# A nanobody against a bacterial cupin domain

Our target was a cupin domain-containing protein from Microbacteriaceae, annotated as an (S)-ureidoglycine aminohydrolase. The site lay across several strands and their neighboring loops, where acidic side chains mingled with hydrophobic patches.

The target sequence: MVDSSTNALQPGGMIDALALSLDLAPADNVVAGTPHTGFYELMDTDGRSVGIWELGVGTVTDTEIDEVFVVISGSATVEFDDSDETLSLRPGSVGRLGAGMRTRWTVTETLRKIYIT

The starting nanobody: EVKLVESGGGLVQPGGSLRLSCAASGSISILSVMGWYRQTPGKQRDLVADITSSGGTYYGDSVKGRFTISRDNTKNTVYLQMNSLKPEDTAVYYCYGRYHHGPNYWGQGTQVTVSS

The two are predicted to dock like this:
């Protein structure tokens, strides 16, 4: 397990999610490109997590968990295996992902999102 | 640190069944996603099935209706019941797990061979 950072975002506190530097590593499940990815958990309580996630230019696939996210920088599209719907993400986009959904993320500008899961 | 250990592979005739198990141990009490990939020599790993801690599941098209994934969160263990096995299911099956947006953890693999 990545060591818990459950104390990083305390009541009354704040974090500049746009300015925070993330430790990046090559992404898993790459379909195209060589994207790097990273995350920083701001809090984690009883399996519910709030944090920051970044994915570089490229295409990856994933199995999702229950999550709400807010895109804060970059651009991407998300396709779903079981739907014809495509999300076009830009800063300010708020999205919802359900447990077990299979997604394909095509990132065109390095994407950063805040996630609540 | 998380360690994944698979078991249950083996040799079976076409139409037979096997049940794979994978237990996670280490510092994470419940992994958010656990599941199985499979790989034949010279090919990329293919996602077989996975399951979230809240019970959401995914099955690859080639195994839908034949394979069932389940998990026991109290044991941090995932199971794959494989029925109606075909020669095309022959592969090394790798357990994997993830906590939220953290890194994937991988088992070392267990061989499943379906032949008469």
């Amino acid at each position: 397990m990545v060591d818990s950072s459950t104390n990083a975002l305390q009541p009354g506190g704040m974090i500049d999610a746009l300015a925070l530097s993330l430790d990046l590593a090559p992404a898993d499940n790459v379909v195209a490109g060589t994207p790097h990815t990273g995350f920083y958990e701001l809090m984690d309580t009883d399996g519910r997590s709030v944090g920051i996630w970044e994915l570089g230019v490229g295409t990856v696939t994933d199995t999702e968990i229950d999550e709400v996210f807010v895109v804060i920088s970059g651009s991407a599209t998300v396709e779903f295996d079981d739907s014809d719907e495509t999300l076009s993400l830009r800063p300010g986009s708020v999205g919802r992902l359900g447990a077990g959904m299979r997604t394909r993320w095509t990132v065109t500008e390095t994407l950063r999102k805040i996630y609540i899961t | 640190e998380v360690k994944l250990v698979e078991s249950g592979g083996g040799l079976v005739q076409p139409g037979g069944s096997l049940r794979l198990s994978c237990a996670a141990s280490g510092s994470i009490s419940i992994l958010s996603v656990m599941g199985w990939y499979r790989q034949t020599p010279g090919k990329q790993r293919d996602l077989v099935a996975d399951i979230t801690s809240s019970g959401g599941t995914y099955y690859g098209d080639s195994v839908k209706g034949r394979f069932t994934i389940s998990r026991d969160n109290t044991k941090n263990t995932v199971y794959l019941q494989m029925n109606s096995l075909k020669p095309e299911d022959t592969a090394v099956y790798y357990c994997y797990g993830r906590y939220h947006h953290g890194p994937n953890y991988w088992g070392q693999g267990t061989q499943v061979t379906v032949s008469s």

Numbering runs sequentially along each chain, without an antibody scheme. Every structure and outcome here was computed rather than measured, with binding judged from how well the predicted complexes held together.

At the start, the binder's CDR3 reached the target's acidic D28, E41, D44 and D62 and its aromatic F39, W53 and Y115. CDR2 lay against target T63, I65, A99 and R102, while CDR1 also touched I65. Each mutant was compared with its parent, the best design up to that point.

## CDR3 and its neighboring loops

Let's begin with Y105->A. With this substitution in place, predicted binding stayed about level. Neither the tyrosine nor the alanine held a steady contact with the target, so the ring was apparently dispensable, although binder N104 did begin packing against target D28. We kept the starting design.

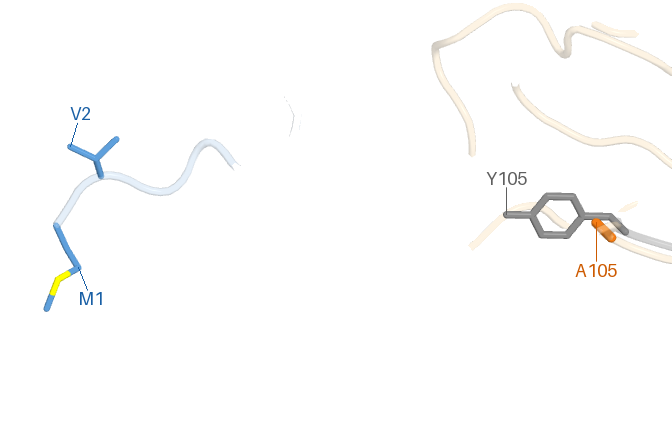
Y105->A near target M1 and V2, with the old side chain gray, the new one orange and target residues blue. Here and below, any dashes link polar atoms that lie close in one sampled model; some don't hold up in repeat predictions, and the text doesn't count them.

Under G56->A + H100->K, the modeled interface became stronger. In CDR3, H100 had hydrogen-bonded to target E41 and rested on T117. The lysine instead formed a salt bridge with target D44 and packed against S49 and I65. In CDR2, the new alanine turned a glancing touch into packing on target A99. Elsewhere, binder V33 and N104 gained packing, while S32, T52 and Y99 lost contacts.

A positive charge suits this acidic patch, and a methyl group suits a small hydrophobic neighbor, so either substitution could have helped. This mutant became the parent.

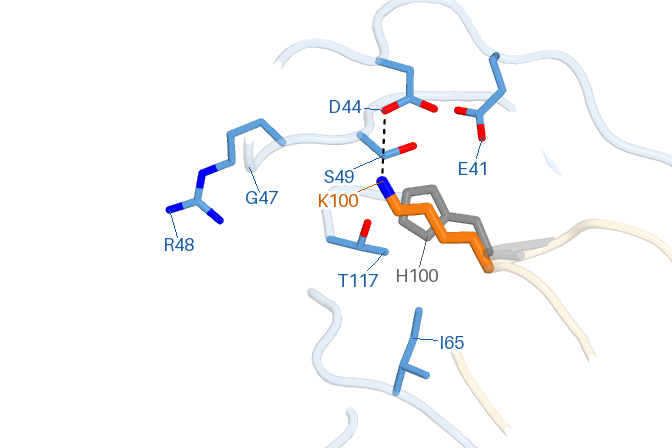
H100->K among target E41, D44, S49, I65 and T117.

Next came I28->M + Y58->N + Y99->D + P103->V, and predicted affinity improved greatly over the parent. In CDR2, N58 kept the tyrosine's packing on target R102 and added a hydrogen bond to the backbone of target G100. In CDR3, V103 settled against target F39, which the proline had only brushed. Binder M28 and D99 made no steady contacts, replacing residues that had hardly made any.

Binder R98 also gained a salt bridge to target E64, although some contacts went, including binder Y37's hydrogen bond to target N29. The backbone bond and hydrophobic packing were plausible contributors, but we could not divide the credit. All four substitutions were carried forward.

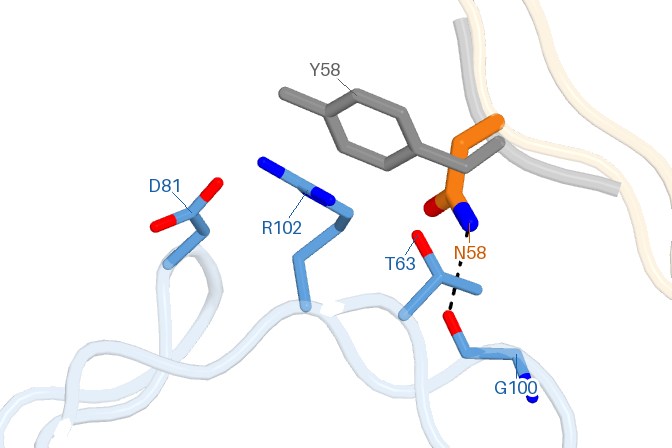
Y58->N with target T63, D81, G100 and R102.

When A56->L + R98->T + H101->Y + V103->W was modeled, the complex was severely destabilized, and no reliable arrangement emerged. In the parent, R98 had paired with target D62 and E64, which a short, neutral threonine could hardly reproduce. H101 had hydrogen-bonded to target E41 and Y115, and it and V103 had both packed on F39. Lost charge or added bulk could have been responsible. The parent stayed.

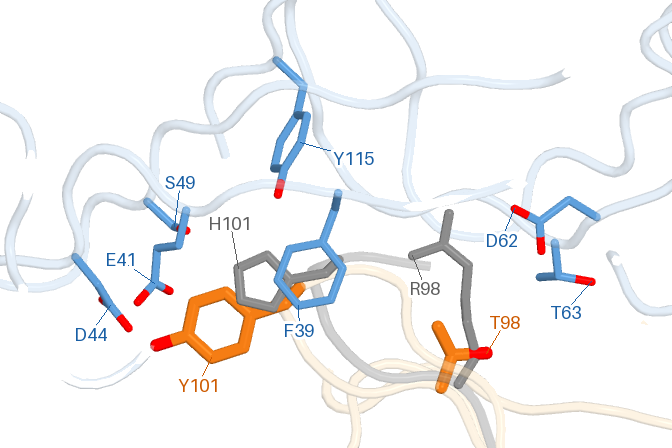
H101->Y and R98->T laid onto the parent's pose, near target F39, E41, D62, T63 and Y115.

For V33->S + V103->W, the computed verdict was much worse binding, again without a dependable pose. The binder's valines had packed on target T63 and F39, respectively. Serine offered less hydrophobic surface, and tryptophan needed far more room. The tryptophan was common to this mutant and the previous one, which made it a suspect, though it was never tested alone.

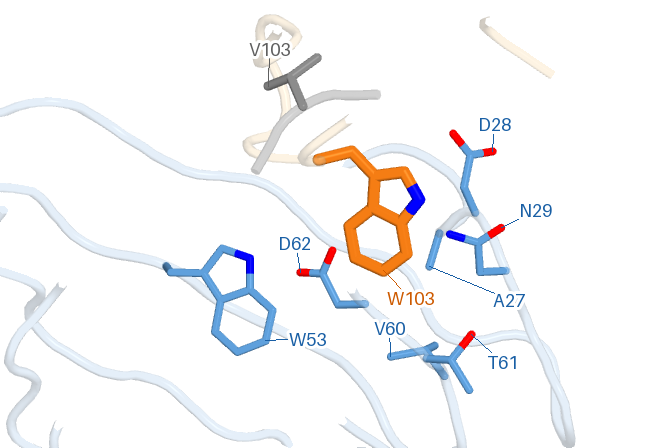
V103->W with target D28, N29, W53, T61 and D62.

## CDR1 and the base of CDR3

Grafting S32->R + Y96->L onto the parent greatly loosened its predicted grip. The arginine packed on target I65, as the serine had, but found no salt bridge. Y96 had grazed target N29 and D62, whereas leucine made no steady contact. Binder K100 and H101 gained hydrogen bonds, but R98 lost its bridge to target E64, and N104 came away from target D28.

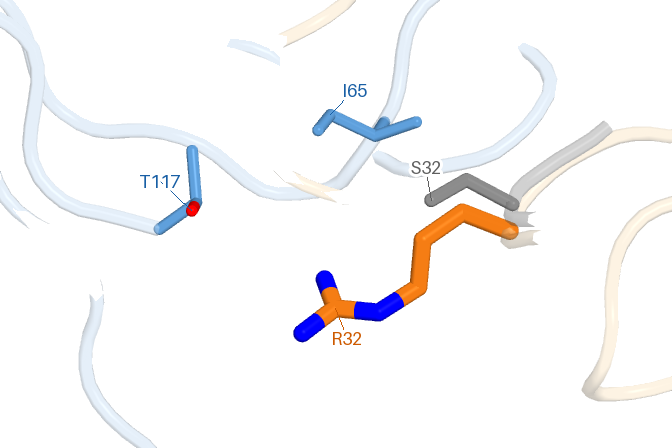
S32->R beside target I65 and T117.

With S32->Y + Y96->L in place, predicted binding fell sharply. Tyrosine also packed on target I65, and binder R98 again lost its bridge to target E64. Notice that both mutants shared Y96->L. The original tyrosine may have supported CDR3 despite scarcely touching the target, or position 32 may have lacked room for either large residue. Neither mutant was kept.

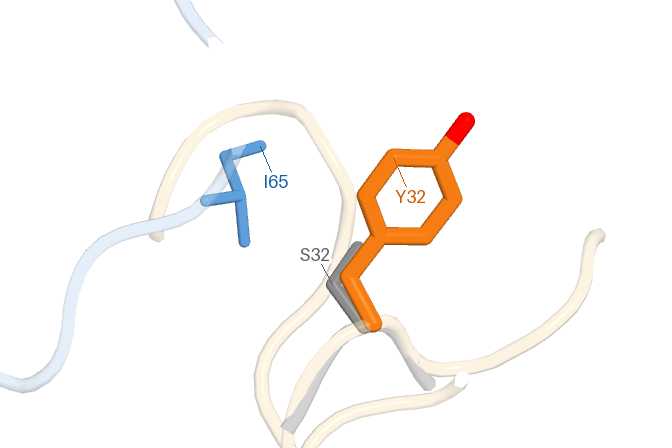
S32->Y beside target I65.

## Across CDR2 and CDR3

Under T52->A + K100->H + H101->M + N104->K, the modeled interface became far weaker. Binder A52 still packed on target A99, but H100 traded the salt bridge with target D44 for a backbone hydrogen bond to T117. M101 lay against target S49, giving up the histidine's contacts with F39, E41 and Y115.

Binder K104 found a salt bridge to target D62, yet V103 left target F39 and W106 left target D28. One new charge pair apparently could not offset so much disruption along CDR3, and the parent stood.

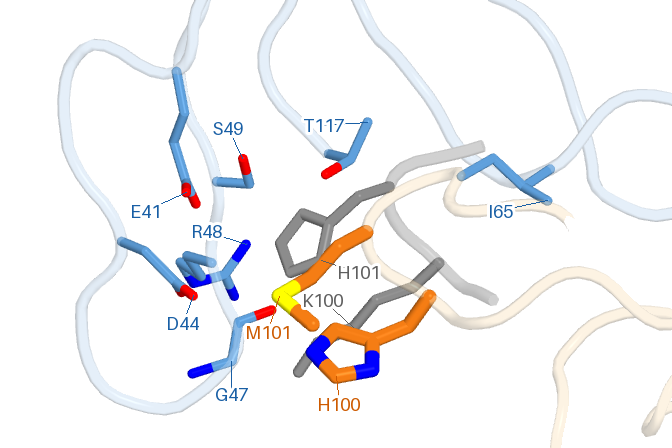
H101->M and K100->H near target E41, D44, S49 and T117, with the old binder laid onto the new pose.

Then came a single substitution, D50->P. Predicted affinity dropped far below the parent's, and the binder could not be placed with confidence. At the foot of CDR2, D50 had hydrogen-bonded to target T63 and packed against it. Proline cannot supply that side-chain bond and may also have distorted the strand, so the aspartate stayed.

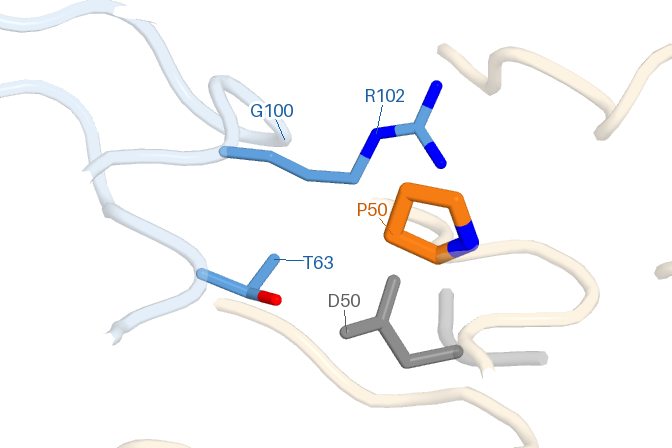
D50->P with target T63, G100 and R102.

When T52->E was modeled, the complex was strongly destabilized and took a different pose. The threonine had packed on target A99. The glutamate ended up against target D28 and N29, hydrogen-bonding to the N29 backbone but close to D28's like charge. A long, charged side chain probably suited the original small hydrophobic contact poorly. We kept the threonine.

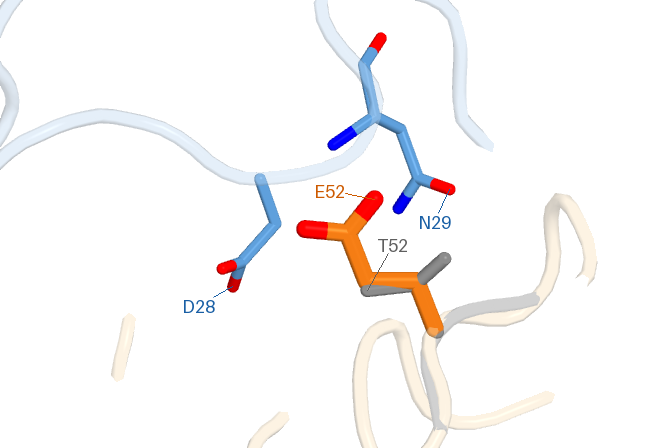
T52->E near target D28 and N29, with the old binder laid onto the new pose.

The verdict on D50->M + V103->A was much poorer predicted binding, with no trustworthy pose. Methionine lacked the aspartate's polar group for target T63, and alanine offered less surface than valine for target F39. Either loss could have mattered, and the parent remained.

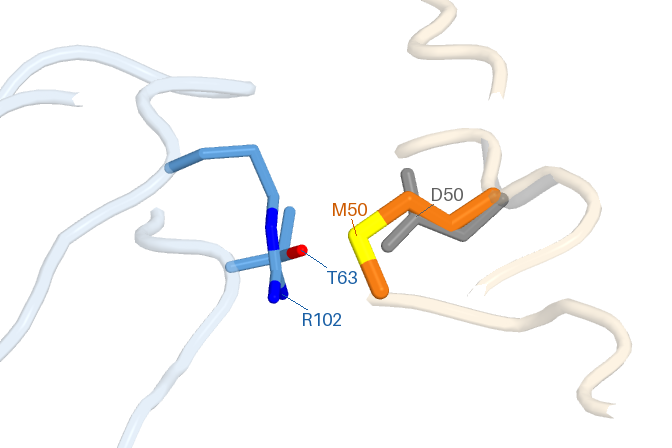
D50->M laid onto the parent's pose, beside target T63 and R102.

## The D28 loop and the acidic strands

Grafting N104->F onto the parent improved its predicted grip. Like the asparagine, the phenylalanine packed on target D28, and binder Y37 regained its hydrogen bond to target N29. The broad ring may have fitted this loop more snugly, although the contacts only partly explained the gain. Here the substitution stood alone and earned the credit, and this mutant became the parent.

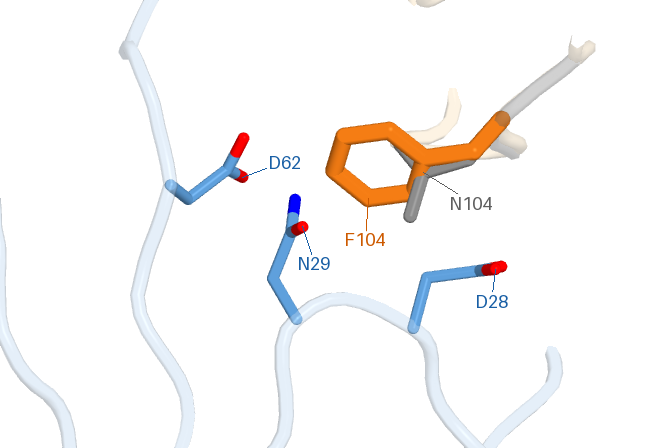
N104->F with target D28, N29 and D62.

With V33->I + T52->S + R98->K + K100->H in place, predicted binding fell. Binder I33 still packed on target T63, but S52 only skimmed target A99. K98 kept the bridge to target D62 and the bond to the T63 backbone, while losing E64. H100 hydrogen-bonded to target D44, S49 and T117 without forming a salt bridge. Even these fairly conservative substitutions thinned the charge pairing, a plausible cost, and none was kept.

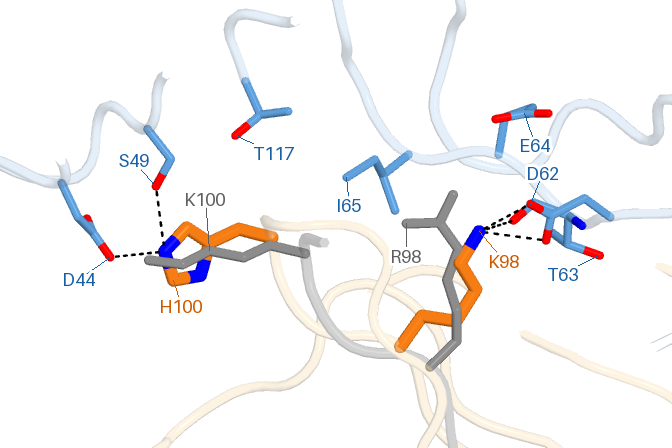
K100->H and R98->K with target D44, S49, D62, T63 and E64.

Under D50->N + F104->W, the computed interface became far weaker, leaving no convincing pose. Asparagine resembled the aspartate that had bonded to target T63, but lacked its charge. Tryptophan was bulkier than the phenylalanine against target D28. We could not separate the effects, though every mutant that replaced binder D50 had lost a reliable pose. The parent stayed.

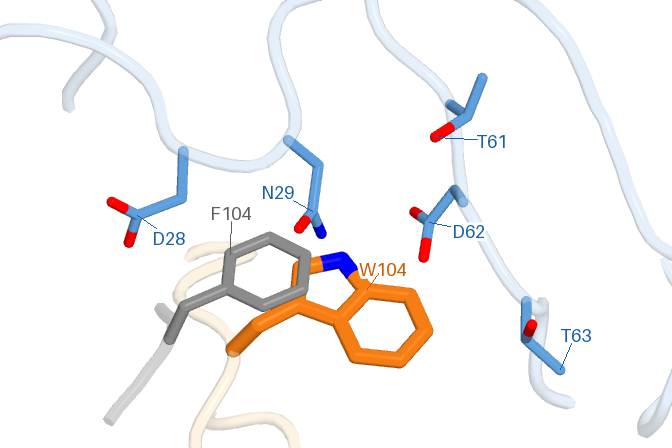
F104->W with target D28, N29, T61, D62 and T63.

For N58->Y + K100->H, which restored two starting residues, predicted affinity declined relative to the parent. Y58 still packed on target R102, but hydrogen-bonded to target D81 instead of the G100 backbone. H100 only brushed its neighbors, and the salt bridge to target D44 was gone. This supported keeping the asparagine and lysine, without telling us which mattered more.

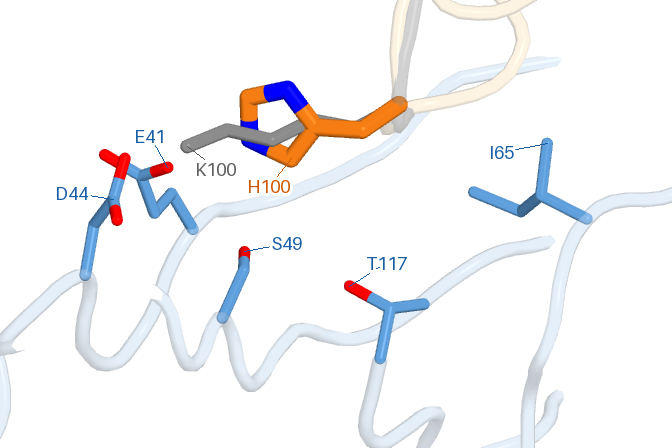
K100->H among target E41, D44, S49, I65 and T117.

When S32->Y + S54->W + K100->E + F104->M was modeled, the complex was greatly destabilized. Binder Y32 packed on target I65, and M104 on target D28 and N29. W54 pressed onto target A99, which the serine had hardly reached, while binder T52 lost that contact. Meanwhile, E100 put a negative charge beside target D44, where lysine had formed a salt bridge. Repulsion was a likely contributor, though not an isolated one, and the parent held.

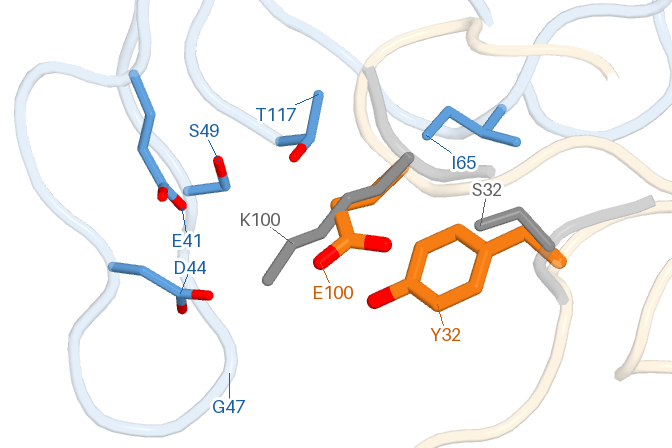
K100->E and S32->Y with target E41, D44, S49, I65 and T117.

For H101->Y + F104->N, the computed verdict was much worse binding. Y101 abandoned the histidine's contacts with target F39, E41 and Y115, lying instead against S4, D44 and S49 and hydrogen-bonding to D44. N104 hardly reached target D28, and binder Y37, R98 and K100 each lost an interaction. Restoring N104 only undid the earlier, more moderate gain, so the tyrosine probably added damage of its own. The parent was retained.

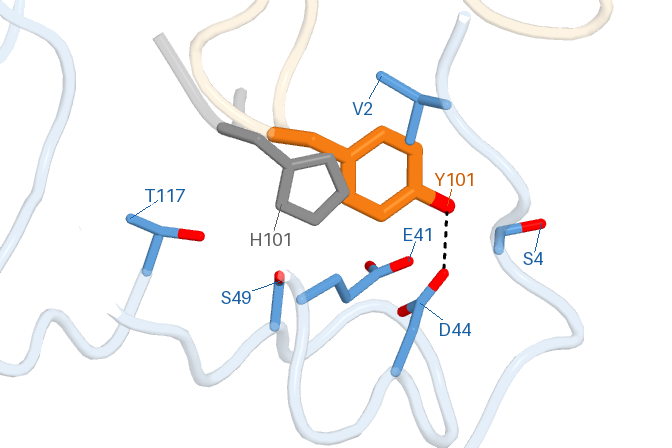
H101->Y near target S4, E41, D44 and S49, with the old binder laid onto the new pose.

## The interface as a whole

The best design overall carried I28->M + G56->A + Y58->N + Y99->D + H100->K + P103->V + N104->F. It had a confidently modeled interface and was predicted to bind far better than the start.

Its sequence: EVKLVESGGGLVQPGGSLRLSCAASGSMSILSVMGWYRQTPGKQRDLVADITSSGATNYGDSVKGRFTISRDNTKNTVYLQMNSLKPEDTAVYYCYGRDKHGVFYWGQGTQVTVSS

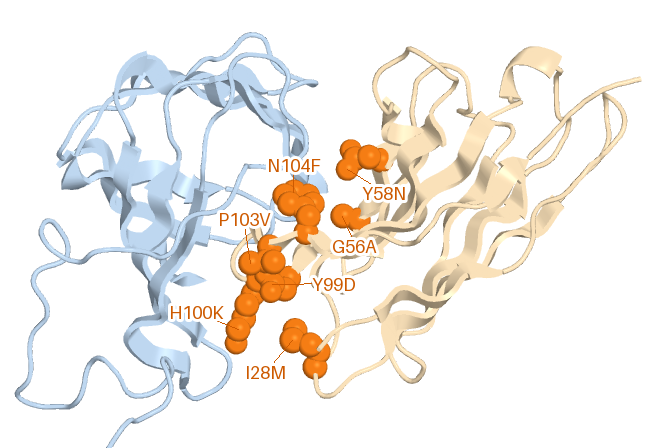
The final complex, with the target pale blue, the binder pale orange and the side chains that differ from the start as orange spheres.

So what did this target want from a binder? The predictions favored positive side chains facing its acidic strands, with binder R98 spanning target D62 and E64, and binder K100 meeting target D44. They favored histidine at binder 101 for target E41, Y115 and F39, with a compact valine at 103 also on F39. Against the target's D28 and N29 loop, they favored phenylalanine at binder 104, alongside framework Y37 and W106.

In CDR2, the preference was for short polar side chains: binder D50 bonding to target T63, T52 resting on target A99, and N58 reaching the backbone of target G100. In CDR1, small S32 and hydrophobic V33 covered target I65 and T63, while binder Y105 appeared dispensable.

The clearest things to avoid in the models were proline at binder 50 and glutamate at 52. Combined substitutions also argued, less decisively, against other replacements of D50, negative charge at 100, replacing H101 or Y96, and bulky side chains at 32 or 103.